# Fitting a nanobody to a Xylophilus DUF7668 protein

One tyrosine stands out on the strands of the DUF7668 domain-containing protein from Xylophilus: four side chains of the starting nanobody gather against it. The rest of the site mixes hydrophobic and charged residues. All structures here are computed, so every effect on binding is a prediction and not a measurement.

Target sequence: MPTPEDGVSQPVPSAWRPILAAVVDRFAVGDFGLAQSVAGVAPIPANLADDIRAIVELTGERLAPLPPEAWERASAEWYSDRWIVLVDLWTTSGPSDLVMAGRMDETAAGLQFTVEIVHTP

Starting nanobody: QVQLQESGGGLVQAGGSLRLSCAASGTIYRIYSMGWYRQAPGKEREFVAAIFSPLLILYADSVKGRFTISRDNAKNTVYLQMNSLKPEDTAVYYCAVRPLDSSTRLYVDYWGQGTQVTVSS

Folding the sequences together gives this model.
Amino acid sequence: MPTPEDGVSQPVPSAWRPILAAVVDRFAVGDFGLAQSVAGVAPIPANLADDIRAIVELTGERLAPLPPEAWERASAEWYSDRWIVLVDLWTTSGPSDLVMAGRMDETAAGLQFTVEIVHTP
Amino acid sequence: QVQLQESGGGLVQAGGSLRLSCAASGTIYRIYSMGWYRQAPGKEREFVAAIFSPLLILYADSVKGRFTISRDNAKNTVYLQMNSLKPEDTAVYYCAVRPLDSSTRLYVDYWGQGTQVTVSS
Repeated sequence: MPTPEDGVSQPVPSAWRPILAAVVDRFAVGDFGLAQSVAGVAPIPANLADDIRAIVELTGERLAPLPPEAWERASAEWYSDRWIVLVDLWTTSGPSDLVMAGRMDETAAGLQFTVEIVHTP
Repeated sequence: QVQLQESGGGLVQAGGSLRLSCAASGTIYRIYSMGWYRQAPGKEREFVAAIFSPLLILYADSVKGRFTISRDNAKNTVYLQMNSLKPEDTAVYYCAVRPLDSSTRLYVDYWGQGTQVTVSS
């Protein structure tokens, strides 16, 4: 776990990146509800999955796997008692206006990521 | 590159209300989050509230139910409505904005100069 510091944006730790990339890989094949589960990722509620599907469909394109440059802009931010992670999303045509935001926790079983929203900030 | 202008601070009696504003200007590419922090004399700066979207808003426990953060994306302005103010809320309040700097493509944290809030008993 990185050192928490209020008001400081940090790069996403490299240990967290495979989990985040795996979520986006599922989204890239249209699995917004994680019907195929992802290790280290909490289930996505059906209503959130429907919301994510809808906003991605508005782009008119499919999401793509994260390119390496995604990590230059991704952030980890500490808010009192939790880490919020922000990851820009790409479509098959290149970068999009969409951002995935979620919470990263350390549990007894290891890291766990919870998707909170996908939105245009 | 980004300039922040806070306003709305002042002196108020306990139980009263204040509304803080912070307008961001300058070369702004994208804003991931906007928020408020505060620092009382002799204490460390602490998180108060942050807004990523209408669906992802965070508050420190000490202000939940009394403070409301909101954001006007068209104006790049964040607001903090502070109700039921207590002497313990006395502090300098700082606006924070986390934009992506288009020229460097690096995270930068921008902070306002601060606005004094004084709550008398």

Numbering is sequential along each chain and follows no antibody scheme. The tyrosine is target Tyr79, met by binder Phe47, Ala50, Phe52 and Leu58. The nanobody contacts the target through its framework and all three variable loops, CDR1 to CDR3. Each candidate makes one substitution in the working design, the best binder so far, and is compared with it.

## 1. Lysine at position 52

With lysine in place of Phe52 in CDR2, the nanobody is predicted to bind far worse. The phenylalanine rests against target Tyr79, Ile84 and Leu86, whereas the lysine candidate cannot be placed reliably. Burying a charge on this hydrophobic patch is probably too costly. The starting sequence remains the working design.

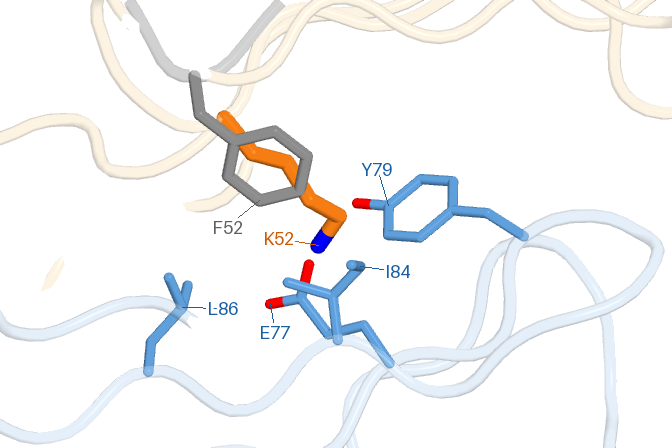
Lysine (orange) in place of binder Phe52 (gray), overlaid on the earlier pose, with target Tyr79, Ile84 and Leu86 (blue). Each close-up shows one of several predicted models, with close polar atoms joined by dashes; the discussion ignores those that don't recur across predictions.

## 2. Isoleucine at position 52

Isoleucine in place of Phe52 gives a candidate predicted to bind better. Of the ring's three target partners, isoleucine keeps only Ile84, and binder Tyr107 loses its packing on target Ala74. These losses do not explain the gain, though a compact, branched hydrocarbon may fit the patch more comfortably. Ile52 is carried forward.

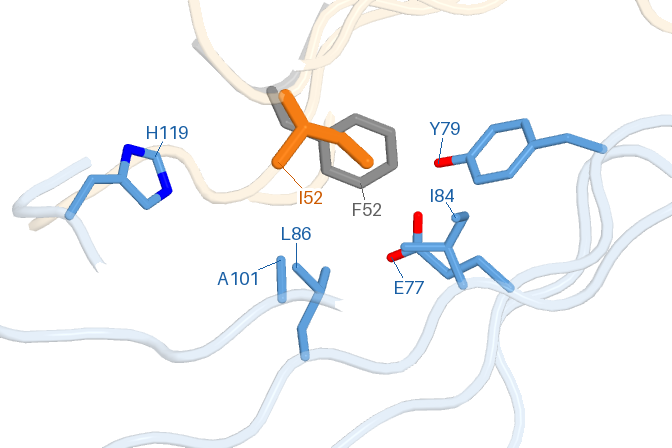
Isoleucine in place of binder Phe52, with target Tyr79, Ile84 and Leu86.

## 3. Glycine at position 105

Glycine in place of Arg105 in CDR3 leaves predicted binding about the same. The arginine only grazes target Arg73, and glycine brushes target Glu72 and Arg73 just as lightly, while binder Tyr107 regains its packing on target Ala74. The arginine side chain seems to contribute little. The working design is unchanged.

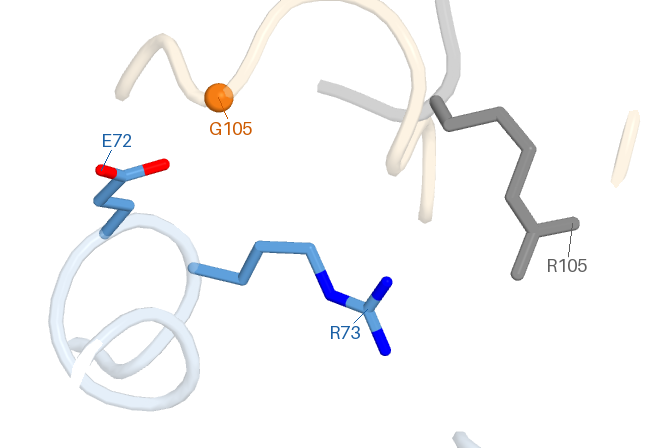
Glycine in place of binder Arg105, with the earlier binder overlaid on the new pose beside target Glu72 and Arg73.

## 4. Methionine at position 33

A candidate with methionine in place of Ser33 in CDR1 is predicted to bind worse. Serine hydrogen-bonds to target Glu77, while methionine makes only a glancing contact with target Tyr79. The likely cost is a polar bond surrendered for almost no packing, and the substitution is dropped.

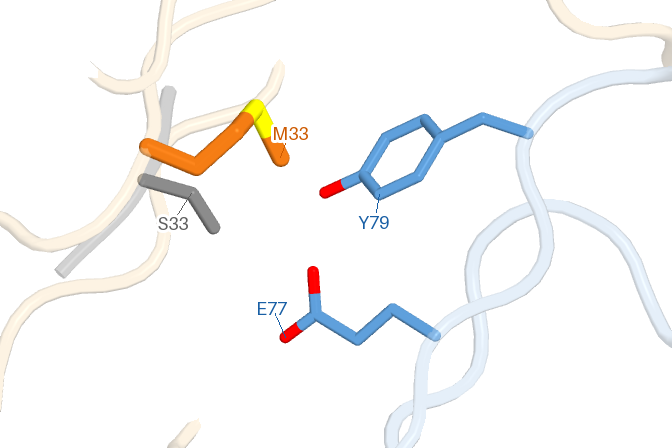
Methionine in place of binder Ser33, with target Glu77 and Tyr79.

## 5. Alanine at position 56

Alanine in place of Leu56 in CDR2 makes predicted binding far worse. In the working design the leucine lies against target Glu116, and with alanine no dependable binding arrangement emerges. Even a glutamate offers carbon atoms to pack against, and a lone methyl group may be too short to reach them. Leu56 stays.

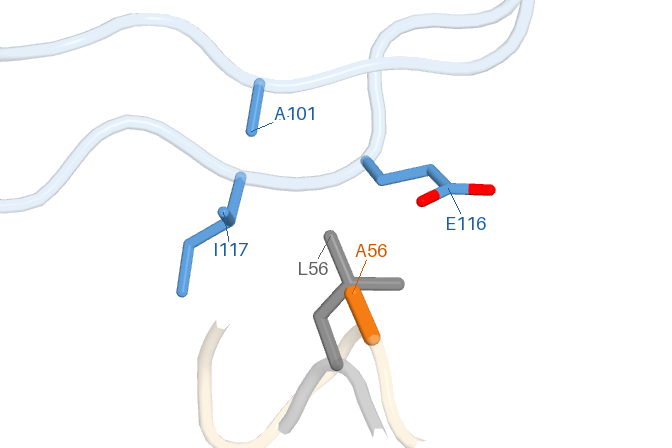
Alanine in place of binder Leu56, with target Ala101, Glu116 and Ile117.

## 6. Tyrosine at position 33

With tyrosine in place of Ser33, the nanobody is predicted to bind far worse. Serine bonds to target Glu77, but the tyrosine complex is too uncertain for its contacts to be read. Tyrosine also has a hydroxyl, so the trouble is plausibly its bulky, rigid ring. The candidate is set aside.

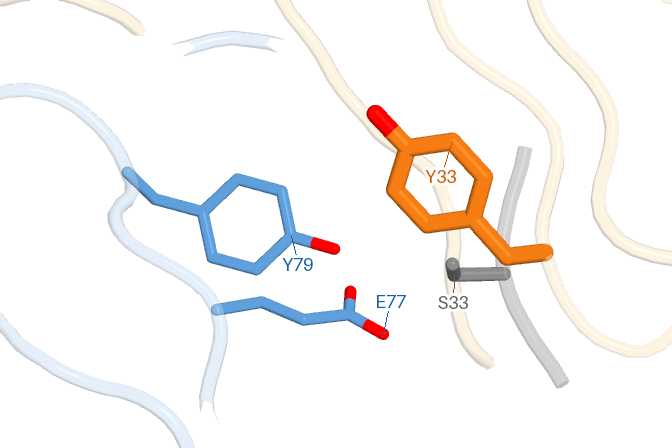
Tyrosine in place of binder Ser33, with target Glu77 and Tyr79.

## 7. Glutamine at position 58

Glutamine in place of Leu58 in CDR2 yields a nanobody predicted to bind far worse. Both side chains sit against target Tyr79 and Arg82, and binder Phe47 even adds packing on target Asp6, so the contacts do not account for the drop. Perhaps the polar amide sheds water without gaining a hydrogen bond in return. Leucine is retained.

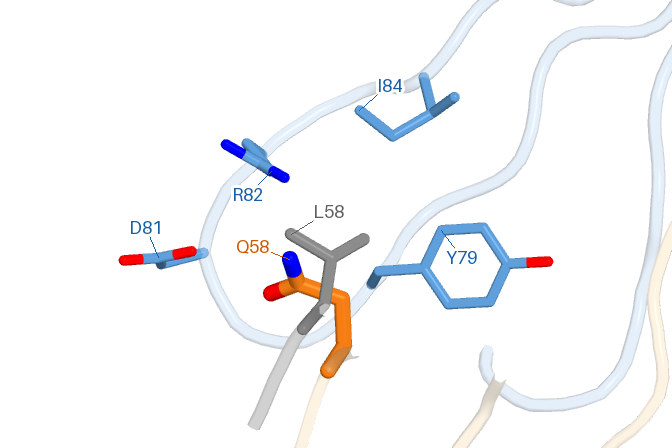
Glutamine in place of binder Leu58, with target Tyr79, Arg82 and Ile84.

## 8. Arginine at position 33

With arginine in place of Ser33, the candidate is predicted to bind better. Serine's hydrogen bond to target Glu77 becomes a salt bridge, and the arginine also hydrogen-bonds to target Ser9 and Tyr79 while leaning on the latter. Elsewhere, binder Ile52 meets target Leu86 and binder Tyr107 meets target Ala74.

Unlike methionine or tyrosine, arginine combines a flexible stem with a positive tip, which probably explains how so large a residue suits this spot. Arg33 joins Ile52 in the working design.

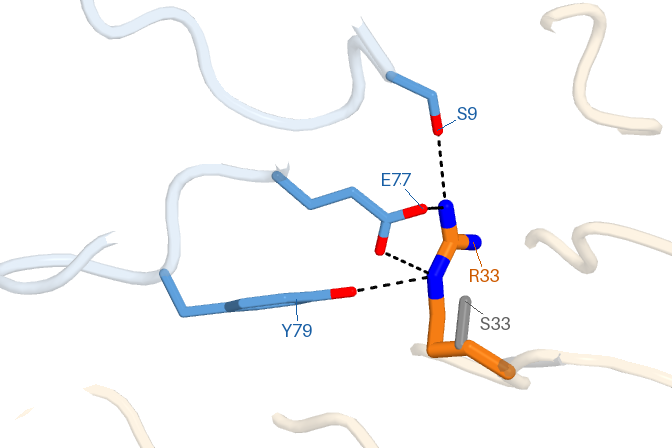
Arginine in place of binder Ser33, with target Ser9, Glu77 and Tyr79.

## 9. Phenylalanine at position 53

Phenylalanine in place of Ser53 in CDR2 is predicted to make binding far worse. Serine nestles against target His119, whereas the ring lies on target Thr120 and Pro121. Binder Pro54 gains target Ile117 and His119, and binder Ile52 gains target Tyr79, but binder Leu55 loses target Ile117. This reshuffling suggests that the ring pushes the loop into a poorer seat. Serine stays.

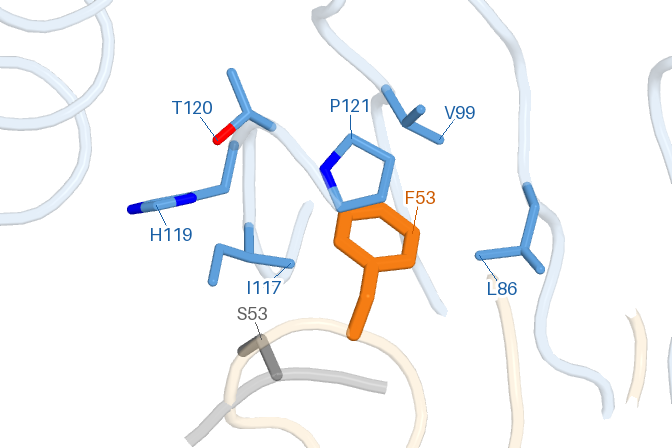
Phenylalanine in place of binder Ser53, with target Ile117, His119, Thr120 and Pro121.

## 10. Asparagine at position 98

The candidate with asparagine in place of Arg98 in CDR3 is predicted to bind about as well. Arginine forms a salt bridge with target Glu77 and hydrogen-bonds to target Ser75 and the backbone of target Arg73. Asparagine simply hydrogen-bonds to that glutamate.

Binder Asp109 gains packing on target Val8 and Ser9, while binder Arg33 and Phe47 lose theirs on target Tyr79 and Ser80, respectively. A positive charge here appears dispensable, but without a gain the working design keeps arginine.

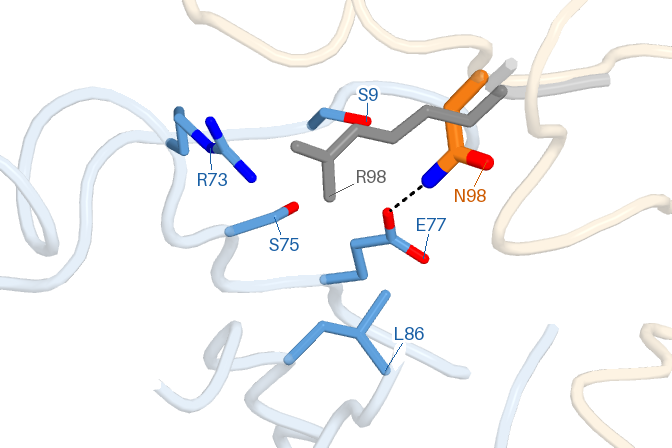
Asparagine in place of binder Arg98, with target Ser9, Arg73, Ser75 and Glu77.

## 11. Proline at position 98

Given proline in place of Arg98, the nanobody is predicted to bind far worse. No trustworthy complex is found, so nothing can be said to replace the bonds to target Arg73, Ser75 and Glu77. Since asparagine is tolerated, lost charge alone is an unlikely cause. Proline restricts the backbone and donates no hydrogen bond, which may distort the base of CDR3. It is not kept.

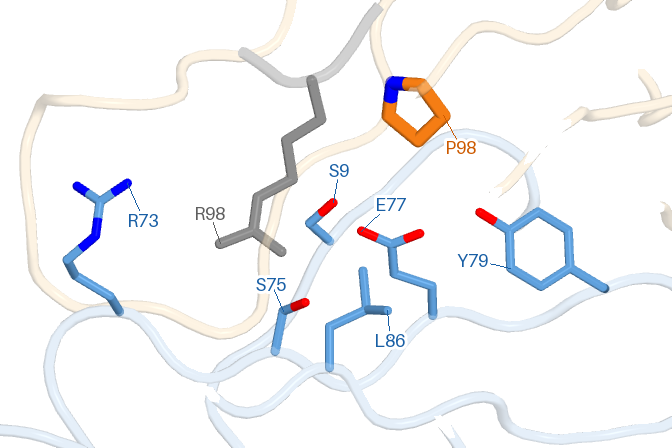
Proline in place of binder Arg98, overlaid on the earlier pose, with target Arg73, Ser75 and Glu77.

## 12. Leucine at position 32

Leucine in place of Tyr32 in CDR1 gives a candidate predicted to bind far better. Tyrosine hydrogen-bonds to target Arg73 and Asp88 and presses on target Asp88 and Val99. Leucine instead settles onto target Leu86 and Val99, and binder Tyr107 takes up a hydrogen bond to target Asp88. Matching hydrocarbon to hydrocarbon while the aspartate keeps a partner may explain the gain.

It comes despite some apparent costs. Binder Arg98 trades its bond to target Ser75 for packing on target Ser9, binder Arg105 nears the like charge of target Arg73, and binder Arg33 and Phe47 lose packing on target Tyr79 and Ser80, respectively. Leu32 enters the working design.

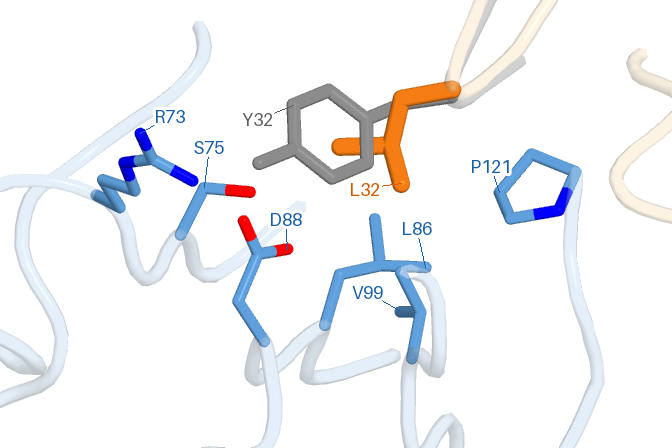
Leucine in place of binder Tyr32, with target Arg73, Leu86, Asp88 and Val99.

## 13. Phenylalanine at position 53, alongside Leu32

Phenylalanine in place of Ser53, now with Leu32 present, is predicted to make binding worse. Contact again moves from target His119 to target Thr120 and Pro121. Binder Pro54 picks up target Ile117 and His119, and binder Leu32 reaches target Pro121.

However, binder Leu55 and Leu58 leave target Ile117 and Ile84, respectively, and binder Tyr29 loses its hydrogen bond to target Asp97. In both backgrounds the ring seems to unsettle its neighbors, and serine remains.

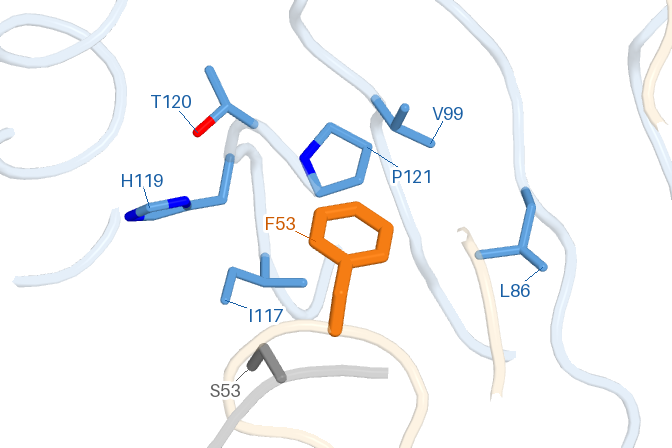
Phenylalanine in place of binder Ser53, with target Val99, Ile117, His119, Thr120 and Pro121.

## 14. Phenylalanine at position 100

With phenylalanine in place of Leu100 in CDR3, the nanobody is predicted to bind worse. Leucine hardly reaches target Arg73, while the ring lies across target Asp97, Val99 and Pro121. Binder Leu32 also gains target Pro121, and binder Arg98 bonds to target Ser75 and the backbone of target Arg73.

Binder Arg30 escapes the like charge of target Arg73 but loses its salt bridge to target Asp88, and binder Tyr29 loses its bond to target Asp97. Those polar links may be worth more than the added packing. Leu100 is retained.

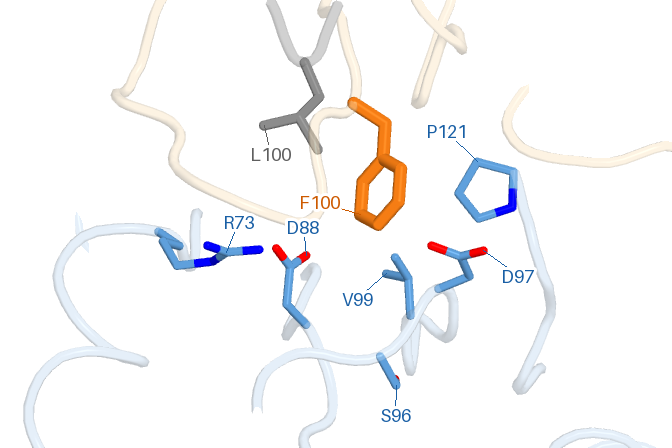
Phenylalanine in place of binder Leu100, with target Arg73, Asp88, Asp97, Val99 and Pro121.

## 15. Tyrosine at position 105

Tyrosine in place of Arg105 leaves predicted binding essentially unchanged. It removes a positive charge near target Arg73 and preserves the binder's backbone hydrogen bond to that residue. As with glycine, the side chain appears to matter little, and the working design stands.

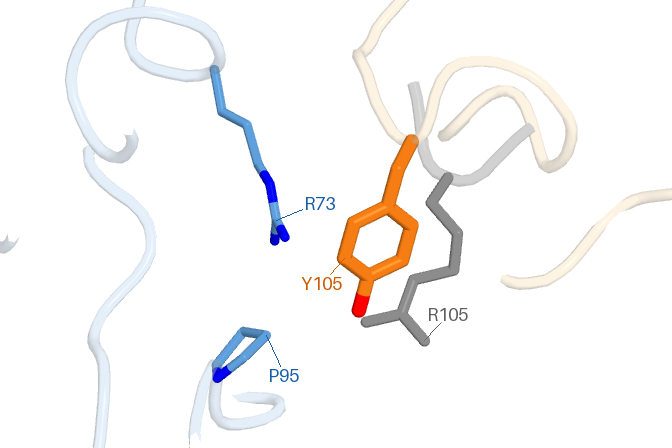
Tyrosine in place of binder Arg105, with target Arg73 and Pro95.

## The resulting design

The best design overall has leucine in place of Tyr32, arginine in place of Ser33 and isoleucine in place of Phe52. It is predicted to bind far better than the starting nanobody, with a confidently modeled interface.

Final sequence: QVQLQESGGGLVQAGGSLRLSCAASGTIYRILRMGWYRQAPGKEREFVAAIISPLLILYADSVKGRFTISRDNAKNTVYLQMNSLKPEDTAVYYCAVRPLDSSTRLYVDYWGQGTQVTVSS

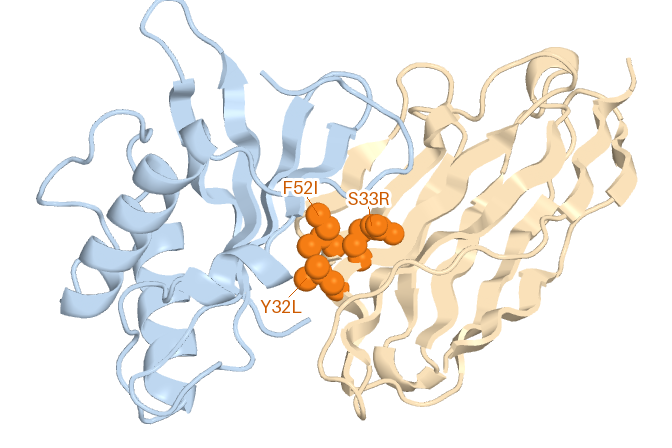
The whole final complex, with the target pale blue, the binder pale orange and its substituted side chains as orange spheres.

## What this target wants from a binder

The predictions favor branched hydrophobic side chains over the target's strands: binder Leu32 on target Leu86 and Val99, binder Ile52 on target Leu86, binder Leu56 on target Glu116, and binder Leu58 on target Tyr79, Arg82 and Ile84. They also favor arginine at binder position 33, linking target Glu77, Ser9 and Tyr79. The bonds from binder Tyr29 and Arg30 to the acidic patch of target Asp88 and Asp97 look worth preserving, although that evidence is indirect.

Binder position 53 fares better with small serine than with phenylalanine, position 98 accepts arginine or asparagine, and position 105 is permissive. The predictions discourage lysine at 52, alanine at 56, glutamine at 58, proline at 98, methionine or tyrosine at 33, and phenylalanine at 53 or 100, where new packing comes with the loss of existing contacts.